Mutating a minibinder against nicotinamide-nucleotide adenylyltransferase

The target is nicotinamide-nucleotide adenylyltransferase from an unclassified member of the Parcubacteria group.

Target sequence: MPAIFIGRFQPLHKGHLKAIKWLFKKEKEILIVIGSIDKSSMRNNLFSFSERKNMIERTLSTANIKNYKIYGVKDYSNDIFWAKKVLRMAKLLPKEAIVYTQNPWTADCFKKIKVKVKSHPLFFNRLSATQVRRKIVENKKWENLVPKTVFDFLVKINGEKRIKALPSRATSTKVL

Starting binder: MLLDFGRPRADSKEEALALAVEEFKDDFFDESGNPLSDEAVAASLRRGQQIFRRNGIYYFEDS

Co-folded model of the target and the binder:
Amino acid sequence: MPAIFIGRFQPLHKGHLKAIKWLFKKEKEILIVIGSIDKSSMRNNLFSFSERKNMIERTLSTANIKNYKIYGVKDYSNDIFWAKKVLRMAKLLPKEAIVYTQNPWTADCFKKIKVKVKSHPLFFNRLSATQVRRKIVENKKWENLVPKTVFDFLVKINGEKRIKALPSRATSTKVL
Amino acid sequence: MLLDFGRPRADSKEEALALAVEEFKDDFFDESGNPLSDEAVAASLRRGQQIFRRNGIYYFEDS
Repeated sequence: MPAIFIGRFQPLHKGHLKAIKWLFKKEKEILIVIGSIDKSSMRNNLFSFSERKNMIERTLSTANIKNYKIYGVKDYSNDIFWAKKVLRMAKLLPKEAIVYTQNPWTADCFKKIKVKVKSHPLFFNRLSATQVRRKIVENKKWENLVPKTVFDFLVKINGEKRIKALPSRATSTKVL
Repeated sequence: MLLDFGRPRADSKEEALALAVEEFKDDFFDESGNPLSDEAVAASLRRGQQIFRRNGIYYFEDS
């Protein structure tokens, strides 16, 4: 049964990679869904769909992982429509898929349309993309939080400068 | 109190989402550059953010 793994991957980090590897121990095929591919969040000036897809493809290639597909999905205000859109893009009926997520809102969306939902483990003391971006903004060491392929890609595209160019507040409320 | 956001403490994930909508709605636009409705901002925050609880406080983090 295909496993659906949904995230924004802003950027892809070692926690994501380890979750994907863990999923391949559970399921024969993994469908990676990149969310928020439109301009509706962060003014579309962080990493594009193509940049995030590239990070994943380079990383999985280096890890010798091949049995996956990557899809993008826009943000939609209607939860049921969003969840149905994910399934339609993957050409799956609700009973044909398992969604693996740690996001309670995502879990609720798929439960409403009768898709099986499971949790994957959190790794590296709940490593998150917010933590990676915060380290970059604070000029702290972040190389060890991401795969080498992601680090090299972010350096190549000036990813640190792009992250630091986002507005920040003293309370850090602008680091999404 | 939200440790990373400097906001008053949210007692539920729904309250935390409502506070985040008010904080961030001016940063959300459609492909045409028009502001999103509060409902669309909330949906975008739900899709792109992980909501978790630490020490009684709800946080928004991108997973």

All structures here, and all verdicts on whether binding rises, falls or holds, are computed rather than measured.

1. Q: Plainly put, does Arg46Leu + Phe52Asn help or harm the starting binder?

A: It harms predicted binding greatly, and the start remains the running best. Binder Arg46 forms a salt bridge with target Asp79 and lies against Trp105, while binder Phe52 rests on target Arg126. The variant cannot be placed reliably. Losing either the charge or the ring could be responsible.

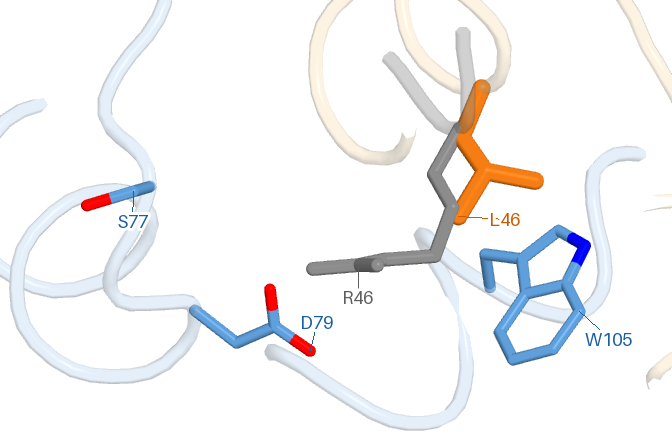
Arg46Leu overlaid on the earlier pose, with the old side chain gray, the new one orange, and target Ser77, Asp79 and Trp105 blue. Dashes in these pictures mark polar contacts in a single prediction; the text counts only contacts that most of the models share.

2. Q: Is Gly48Glu + Asp62Leu affinity-enhancing, affinity-reducing or affinity-neutral?

A: Strongly affinity-reducing in the prediction, with no dependable bound structure. Binder Asp62 pairs with target Arg133, and its backbone hydrogen-bonds to target Ala129 and Thr130. Leucine cannot keep the charge pair. Glutamate may also crowd the spot where Gly48 grazes target Arg8.

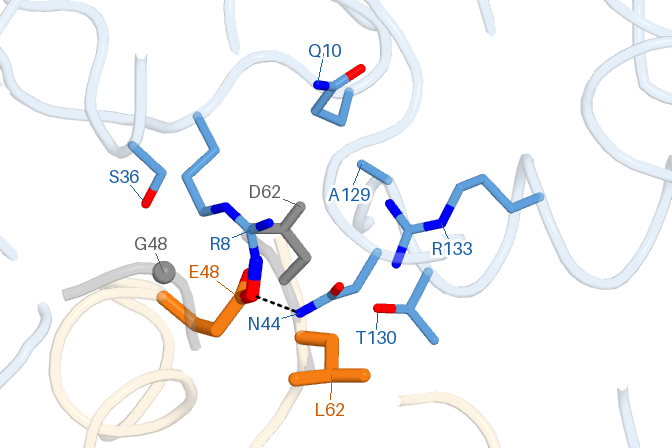
Asp62Leu and Gly48Glu, with target Arg8, Ala129, Thr130 and Arg133.

3. Q: Should we expect Ala40Asp + Gln50Thr to boost binding?

A: Yes, a boost is predicted, and both mutations enter the running best. Their own contacts explain little: position 40 still only brushes target Ser77, and Thr50 skims target Gln102 and Asn103. Elsewhere, binder Asp27 meets target Arg43 and binder Arg46 hydrogen-bonds to the backbone of target Ser77, so the benefit may be indirect.

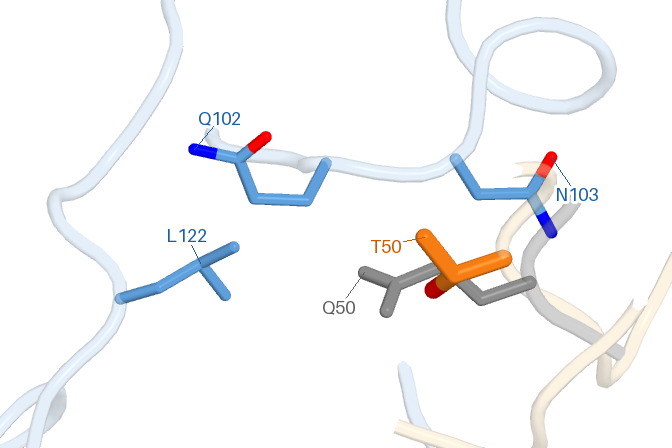
Gln50Thr, with target Gln102, Asn103 and Leu122.

4. Q: Does Glu61Asp help or harm?

A: It harms, by the computation, and is set aside. Binder Glu61 hydrogen-bonds to target Ser128 and Gln131 and leans on Thr130. Aspartate keeps the charge but is one carbon shorter. It may fall short of those partners in this design, though its placement is too uncertain to tell.

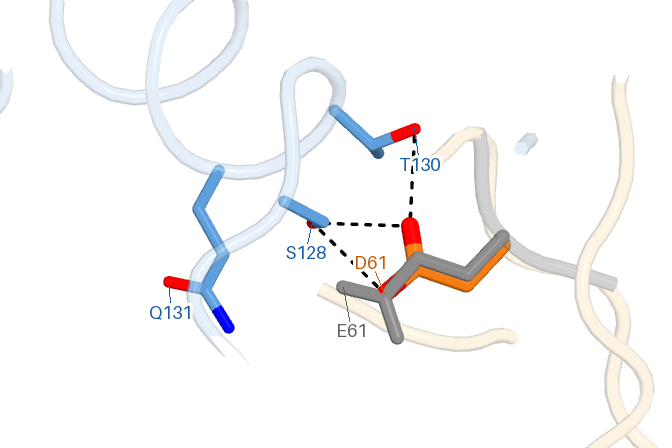
Glu61Asp, with target Ser128, Thr130 and Gln131.

5. Q: How should we categorise Arg47Gly: enhancing, reducing or neutral?

A: Sharply reducing for predicted affinity. Binder Arg47 lies against the target's Asp75 and Trp82, hydrogen-bonds to its backbone at Tyr76 and Ser77, and pairs with its Asp79. Glycine removes the whole side chain and tends to loosen helices. No convincing complex emerges.

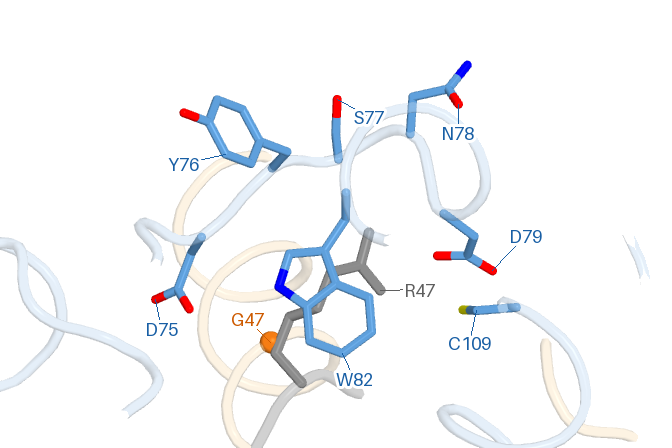
Arg47Gly, with target Asp75, Tyr76, Ser77, Asp79 and Trp82.

6. Q: Is Phe28His + Phe60Leu likely to strengthen binding?

A: No, expect a decline. Binder Phe28 sits against target Asn44 and Leu176, whereas the smaller, more polar histidine hardly reaches Asn44. Leu60 makes fuller contact with target Trp105 than phenylalanine does. That points toward position 28 as the cost, although the pair cannot be separated.

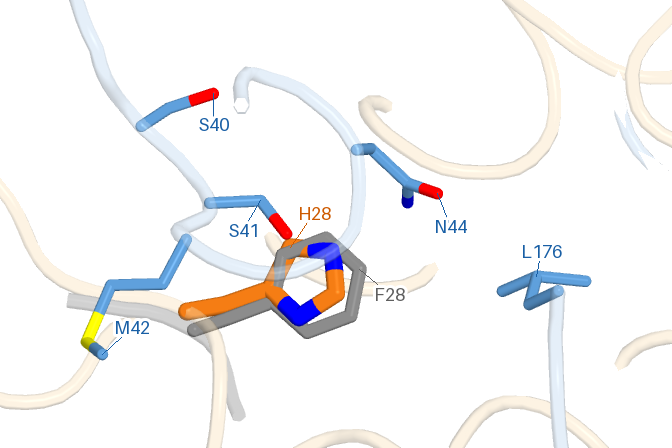
Phe28His, with target Met42, Asn44 and Leu176.

7. Q: Is Glu61Arg a help or a harm to binding?

A: A harm, as modelled. Arginine keeps the hydrogen bond to target Ser128 and adds one to the backbone of target Arg126, but it also puts positive charge beside that arginine. Binder Phe52 loses its contact there too. Repulsion plausibly outweighs the added bond.

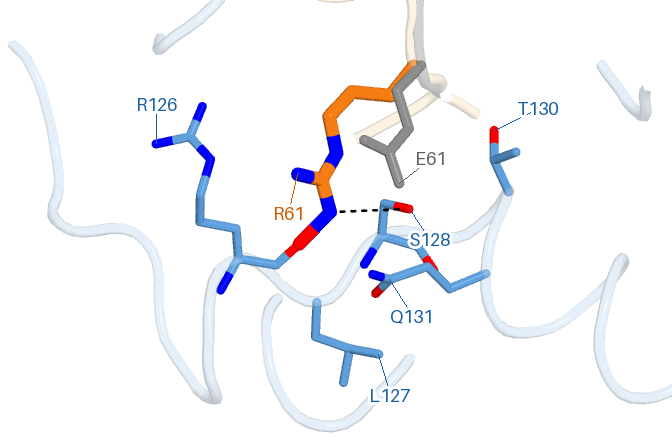
Glu61Arg, with target Arg126, Ser128 and Thr130.

8. Q: Does Ser44Asp enhance affinity, reduce it or leave it alone?

A: It reduces predicted affinity severely, leaving no trustworthy pose. Binder Ser44 hydrogen-bonds to target Arg8 and Asp75. A serine hydroxyl can donate a hydrogen bond to a carboxylate. Aspartate ordinarily cannot, and would probably repel Asp75 as well.

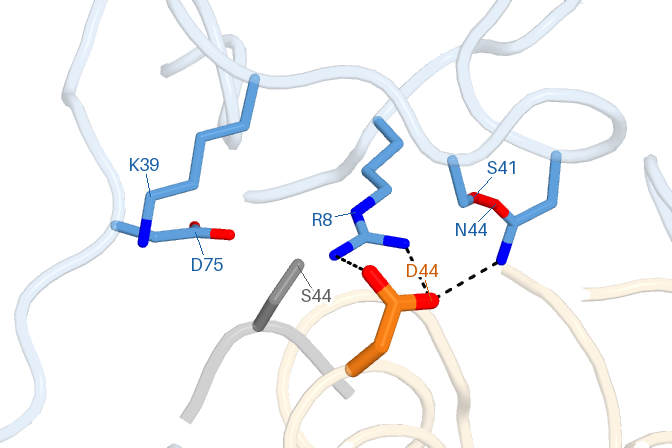
Ser44Asp, with target Arg8, Lys39 and Asp75.

9. Q: Should we expect tighter binding from Ile51Pro?

A: Yes, a gain is predicted, and Pro51 joins the running best. Both residues rest on target Pro104 and Trp105, and binder Glu31 now reaches target Asp38. With the local partners unchanged, the reason is unclear. Proline restricts the backbone and may hold it in a shape that suits this patch.

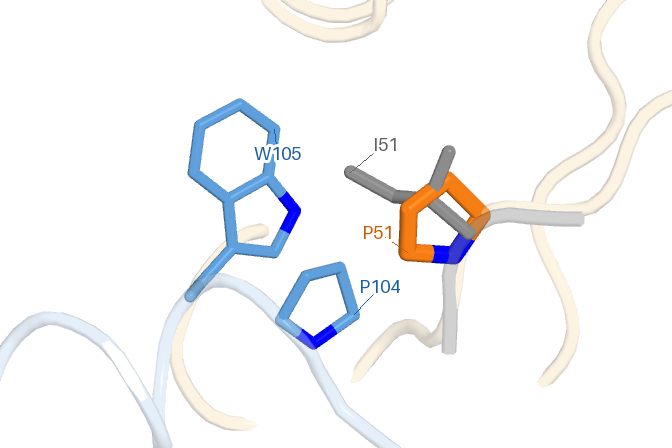
Ile51Pro, with target Pro104 and Trp105.

10. Q: In plain terms, does Glu23Tyr + Arg47Lys help or harm?

A: It harms computed binding badly. Tyr23 still touches target Lys174 but gives up glutamate's salt bridge to it. Lys47 keeps the bridge to target Asp79, yet loses arginine's hydrogen bonds to the target backbone at Tyr76 and Ser77. Charge alone may not replace arginine's broad bonding group, though either mutation could drive the drop.

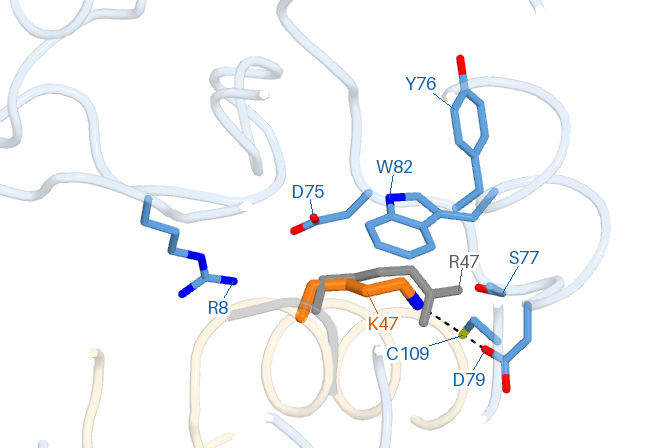
Arg47Lys, with target Tyr76, Ser77, Asp79 and Trp82.

11. Q: Where does Pro51Met + Phe52Trp belong: enhancing, reducing or neutral?

A: Reducing, and by a wide predicted margin. Met51 still meets target Pro104 and Trp105, and Trp52 still meets target Arg126. Farther off, binder Glu23 loses its salt bridge to target Lys174, and binder Arg47 its bond to target Ser77. The extra bulk may disturb how the binder sits.

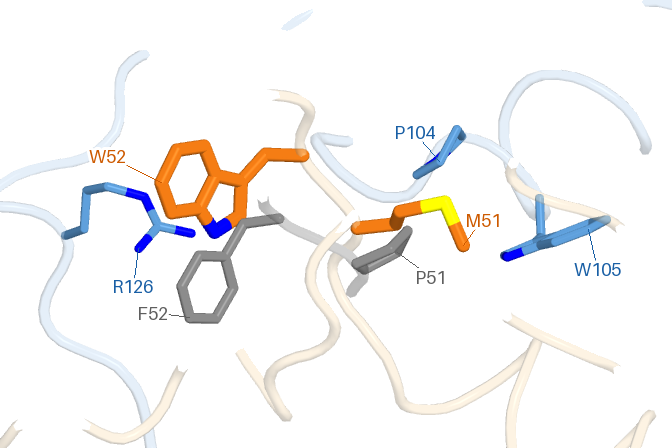
Pro51Met and Phe52Trp, with target Pro104, Trp105 and Arg126.

12. Q: Can we expect a boost from Phe28Ile + Arg47Pro?

A: No, expect a steep decline, with no reliable docking. Proline cannot reproduce the bonds from binder Arg47 to target Tyr76, Ser77 and Asp79, and here it falls within a helix, which it is likely to distort. Replacing the ring that touches target Asn44 may add to the damage.

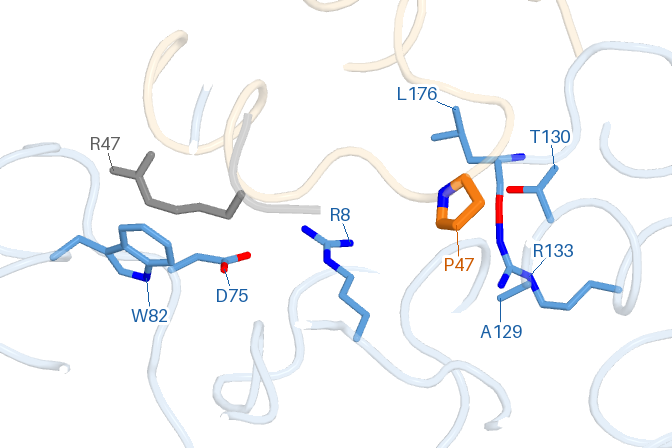
Arg47Pro overlaid on the earlier pose, with target Arg8, Asp75 and Trp82.

13. Q: Does Phe52Tyr help binding or harm it?

A: Neither, really, in the prediction, so the running best keeps Phe52. Either ring lies against target Arg126, as aromatic faces often do with arginine, and the added hydroxyl finds no evident partner.

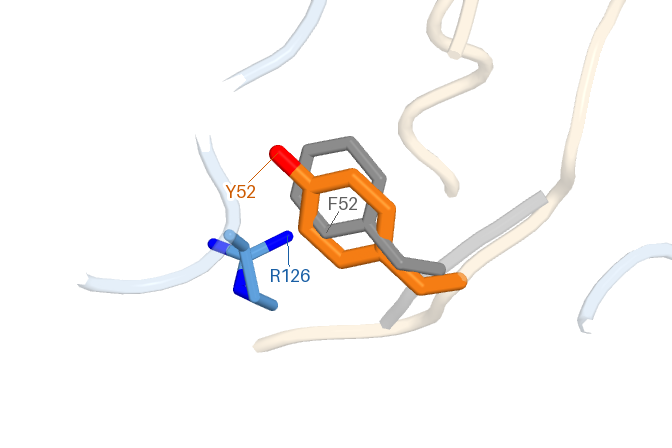
Phe52Tyr, with target Arg126.

14. Q: Is Gln49His + Glu61Asp enhancing, reducing or neutral for affinity?

A: Enhancing, as computed, and both mutations pass into the running best. His49 retains the backbone hydrogen bond to target Asn103 and adds contact with target Arg8 and Leu176. Asp61 keeps the bond to target Ser128 and gains a salt bridge with target Arg126. Recall that Glu61Asp alone fares worse in variant 4. Its value may depend on His49 or Pro51, or histidine may simply outweigh its cost.

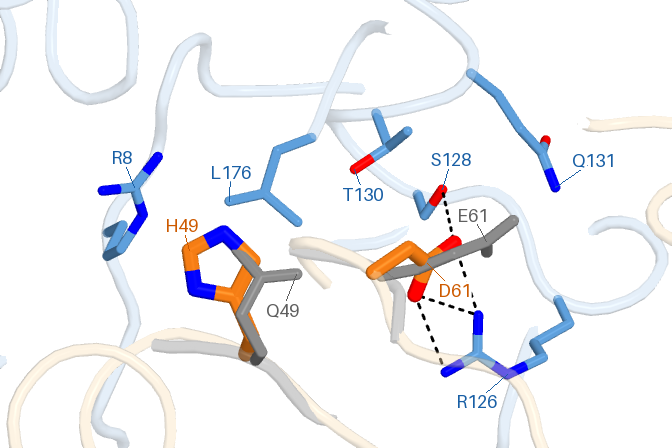
Glu61Asp and Gln49His, with target Arg8, Arg126, Ser128 and Leu176.

15. Q: Should we expect Phe5Ile to boost binding?

A: No, expect about the same, and Phe5 stays. This binder loop residue only grazes target Lys174, while isoleucine settles against target Arg134. The position seems peripheral, and a new contact need not bring a benefit.

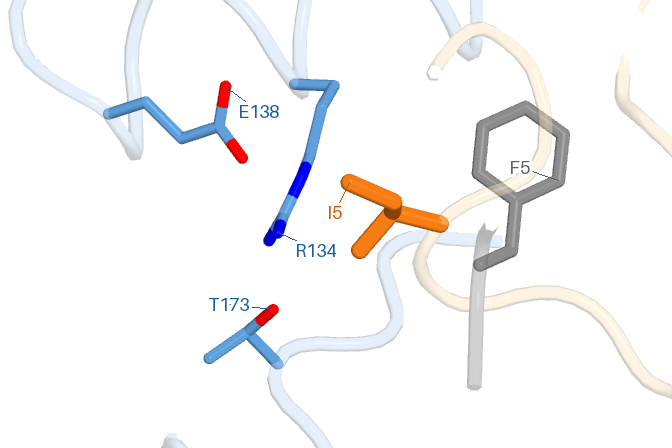
Phe5Ile, with target Arg134, Glu138 and Thr173.

16. Q: Plainly, does Phe24Lys + Pro51Asp help or harm?

A: It does great harm to predicted binding, and the pose becomes uncertain. Binder Phe24 nestles against target Ser172, Lys174 and Leu176, where lysine would bring like charges together. Asp51 would press a carboxylate against the target's nonpolar Pro104 and Trp105. Both mutations put charge where hydrophobic contact seems preferred.

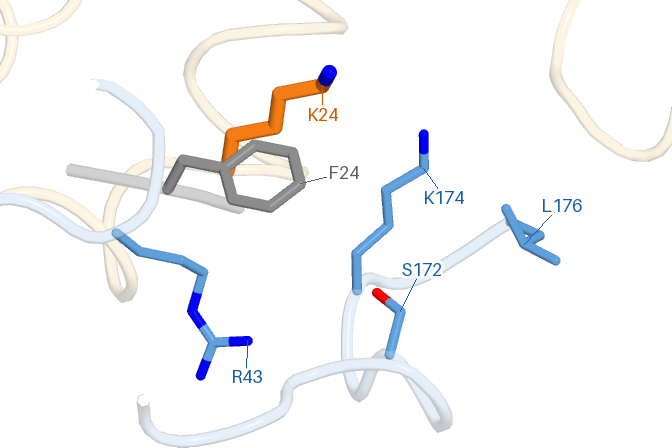
Phe24Lys, with target Arg43, Ser172, Lys174 and Leu176.

17. Q: Which category fits Arg46Val + Asp61Gln: enhancing, reducing or neutral?

A: Affinity-reducing, by prediction. Val46 preserves the backbone bond to target Asn103 and the contact with Trp105. Gln61 still bonds to target Ser128 but, being neutral, forfeits the salt bridge with target Arg126. That is a plausible cost, although valine's poor fit to helices could also contribute.

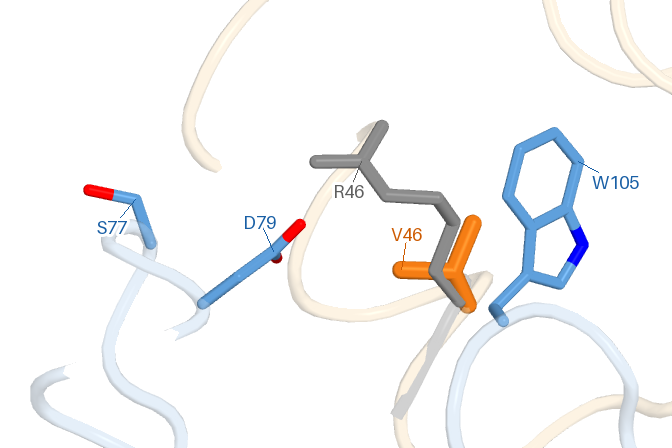
Arg46Val, with target Ser77, Asp79 and Trp105.

18. Q: Is His49Glu likely to improve binding?

A: No, a decline is expected. The backbone bond to target Asn103 survives, but the contacts with target Arg8 and Leu176 vanish and the binder shifts, with its Phe24 also leaving Leu176. This single mutation suggests that the histidine ring helps seat the binder.

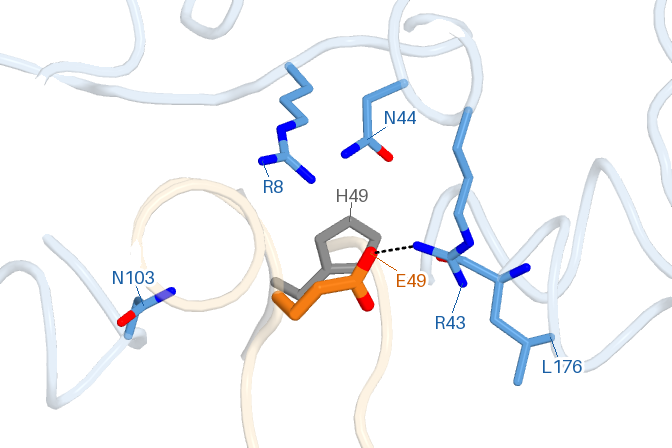
His49Glu, with target Arg8, Asn103 and Leu176.

19. Q: Does Ser44Arg help or harm?

A: It harms modelled binding greatly. Arginine trades serine's hydrogen bond to target Asp75 for a salt bridge, but binder Asp27 loses its bridge to target Arg43, and binder Glu23 lets go of target Ser172. Since aspartate also fares badly here, the site probably suits a small, neutral side chain.

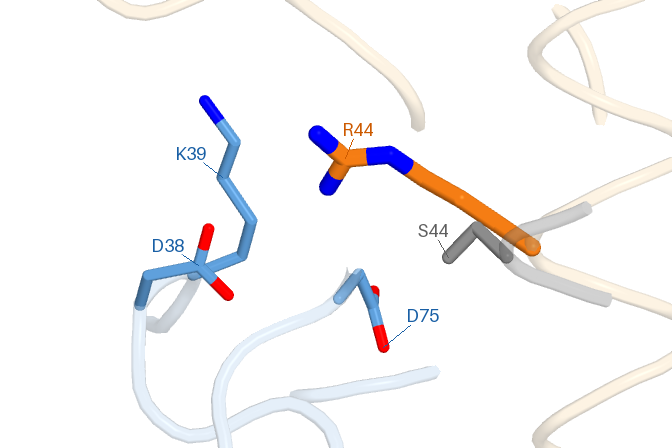
Ser44Arg, with target Asp38, Lys39 and Asp75.

The best design overall is variant 14, carrying Ala40Asp + Gln49His + Gln50Thr + Ile51Pro + Glu61Asp. It is predicted to bind far better than the start, through a confidently modelled interface.

Final binder: MLLDFGRPRADSKEEALALAVEEFKDDFFDESGNPLSDEDVAASLRRGHTPFRRNGIYYFDDS

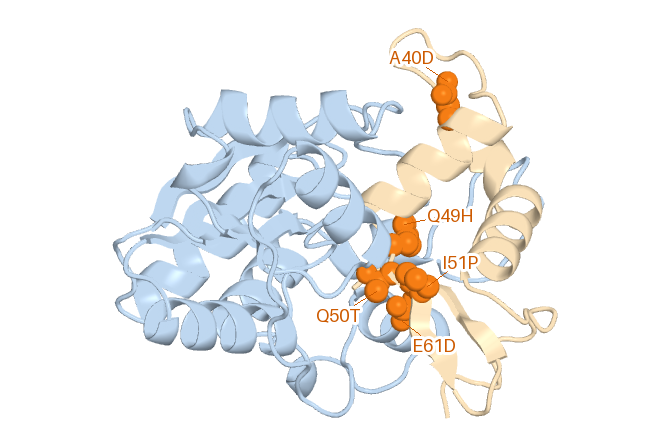
The whole final complex, with the target pale blue, the binder pale orange and the side chains that differ from the start as orange spheres.

What, then, does this target want from a binder? Facing the target's acidic stretch from Asp75 to Asp79, the predictions favor a small hydroxyl at binder position 44 and arginine at 47, which combines charge, packing and hydrogen bonds to the target backbone. Against target Pro104 and Trp105 they favor a compact, nonpolar proline at 51. Rings suit several other sites: binder His49 against target Arg8 and Leu176, phenylalanine or tyrosine at 52 against target Arg126 and, on the weaker evidence of paired mutations, binder Phe24 and Phe28 against target Leu176 and Asn44 respectively.

At the binder's tail, the predictions favor acidic residues at 61 and 62, facing target Arg126, Arg8 and Arg133, while the backbone of binder Asp62 and Ser63 bonds to target Ala129 and nearby residues. The preferred length of the acid at 61 may depend on the rest of the design.

The predictions argue against replacing binder Arg47, putting a charged residue at 44, setting like charges side by side, or bringing charge onto the nonpolar contacts. They also show that a new hydrogen bond or salt bridge can accompany a worse design, so each local gain has to be weighed against what the rest of the interface loses.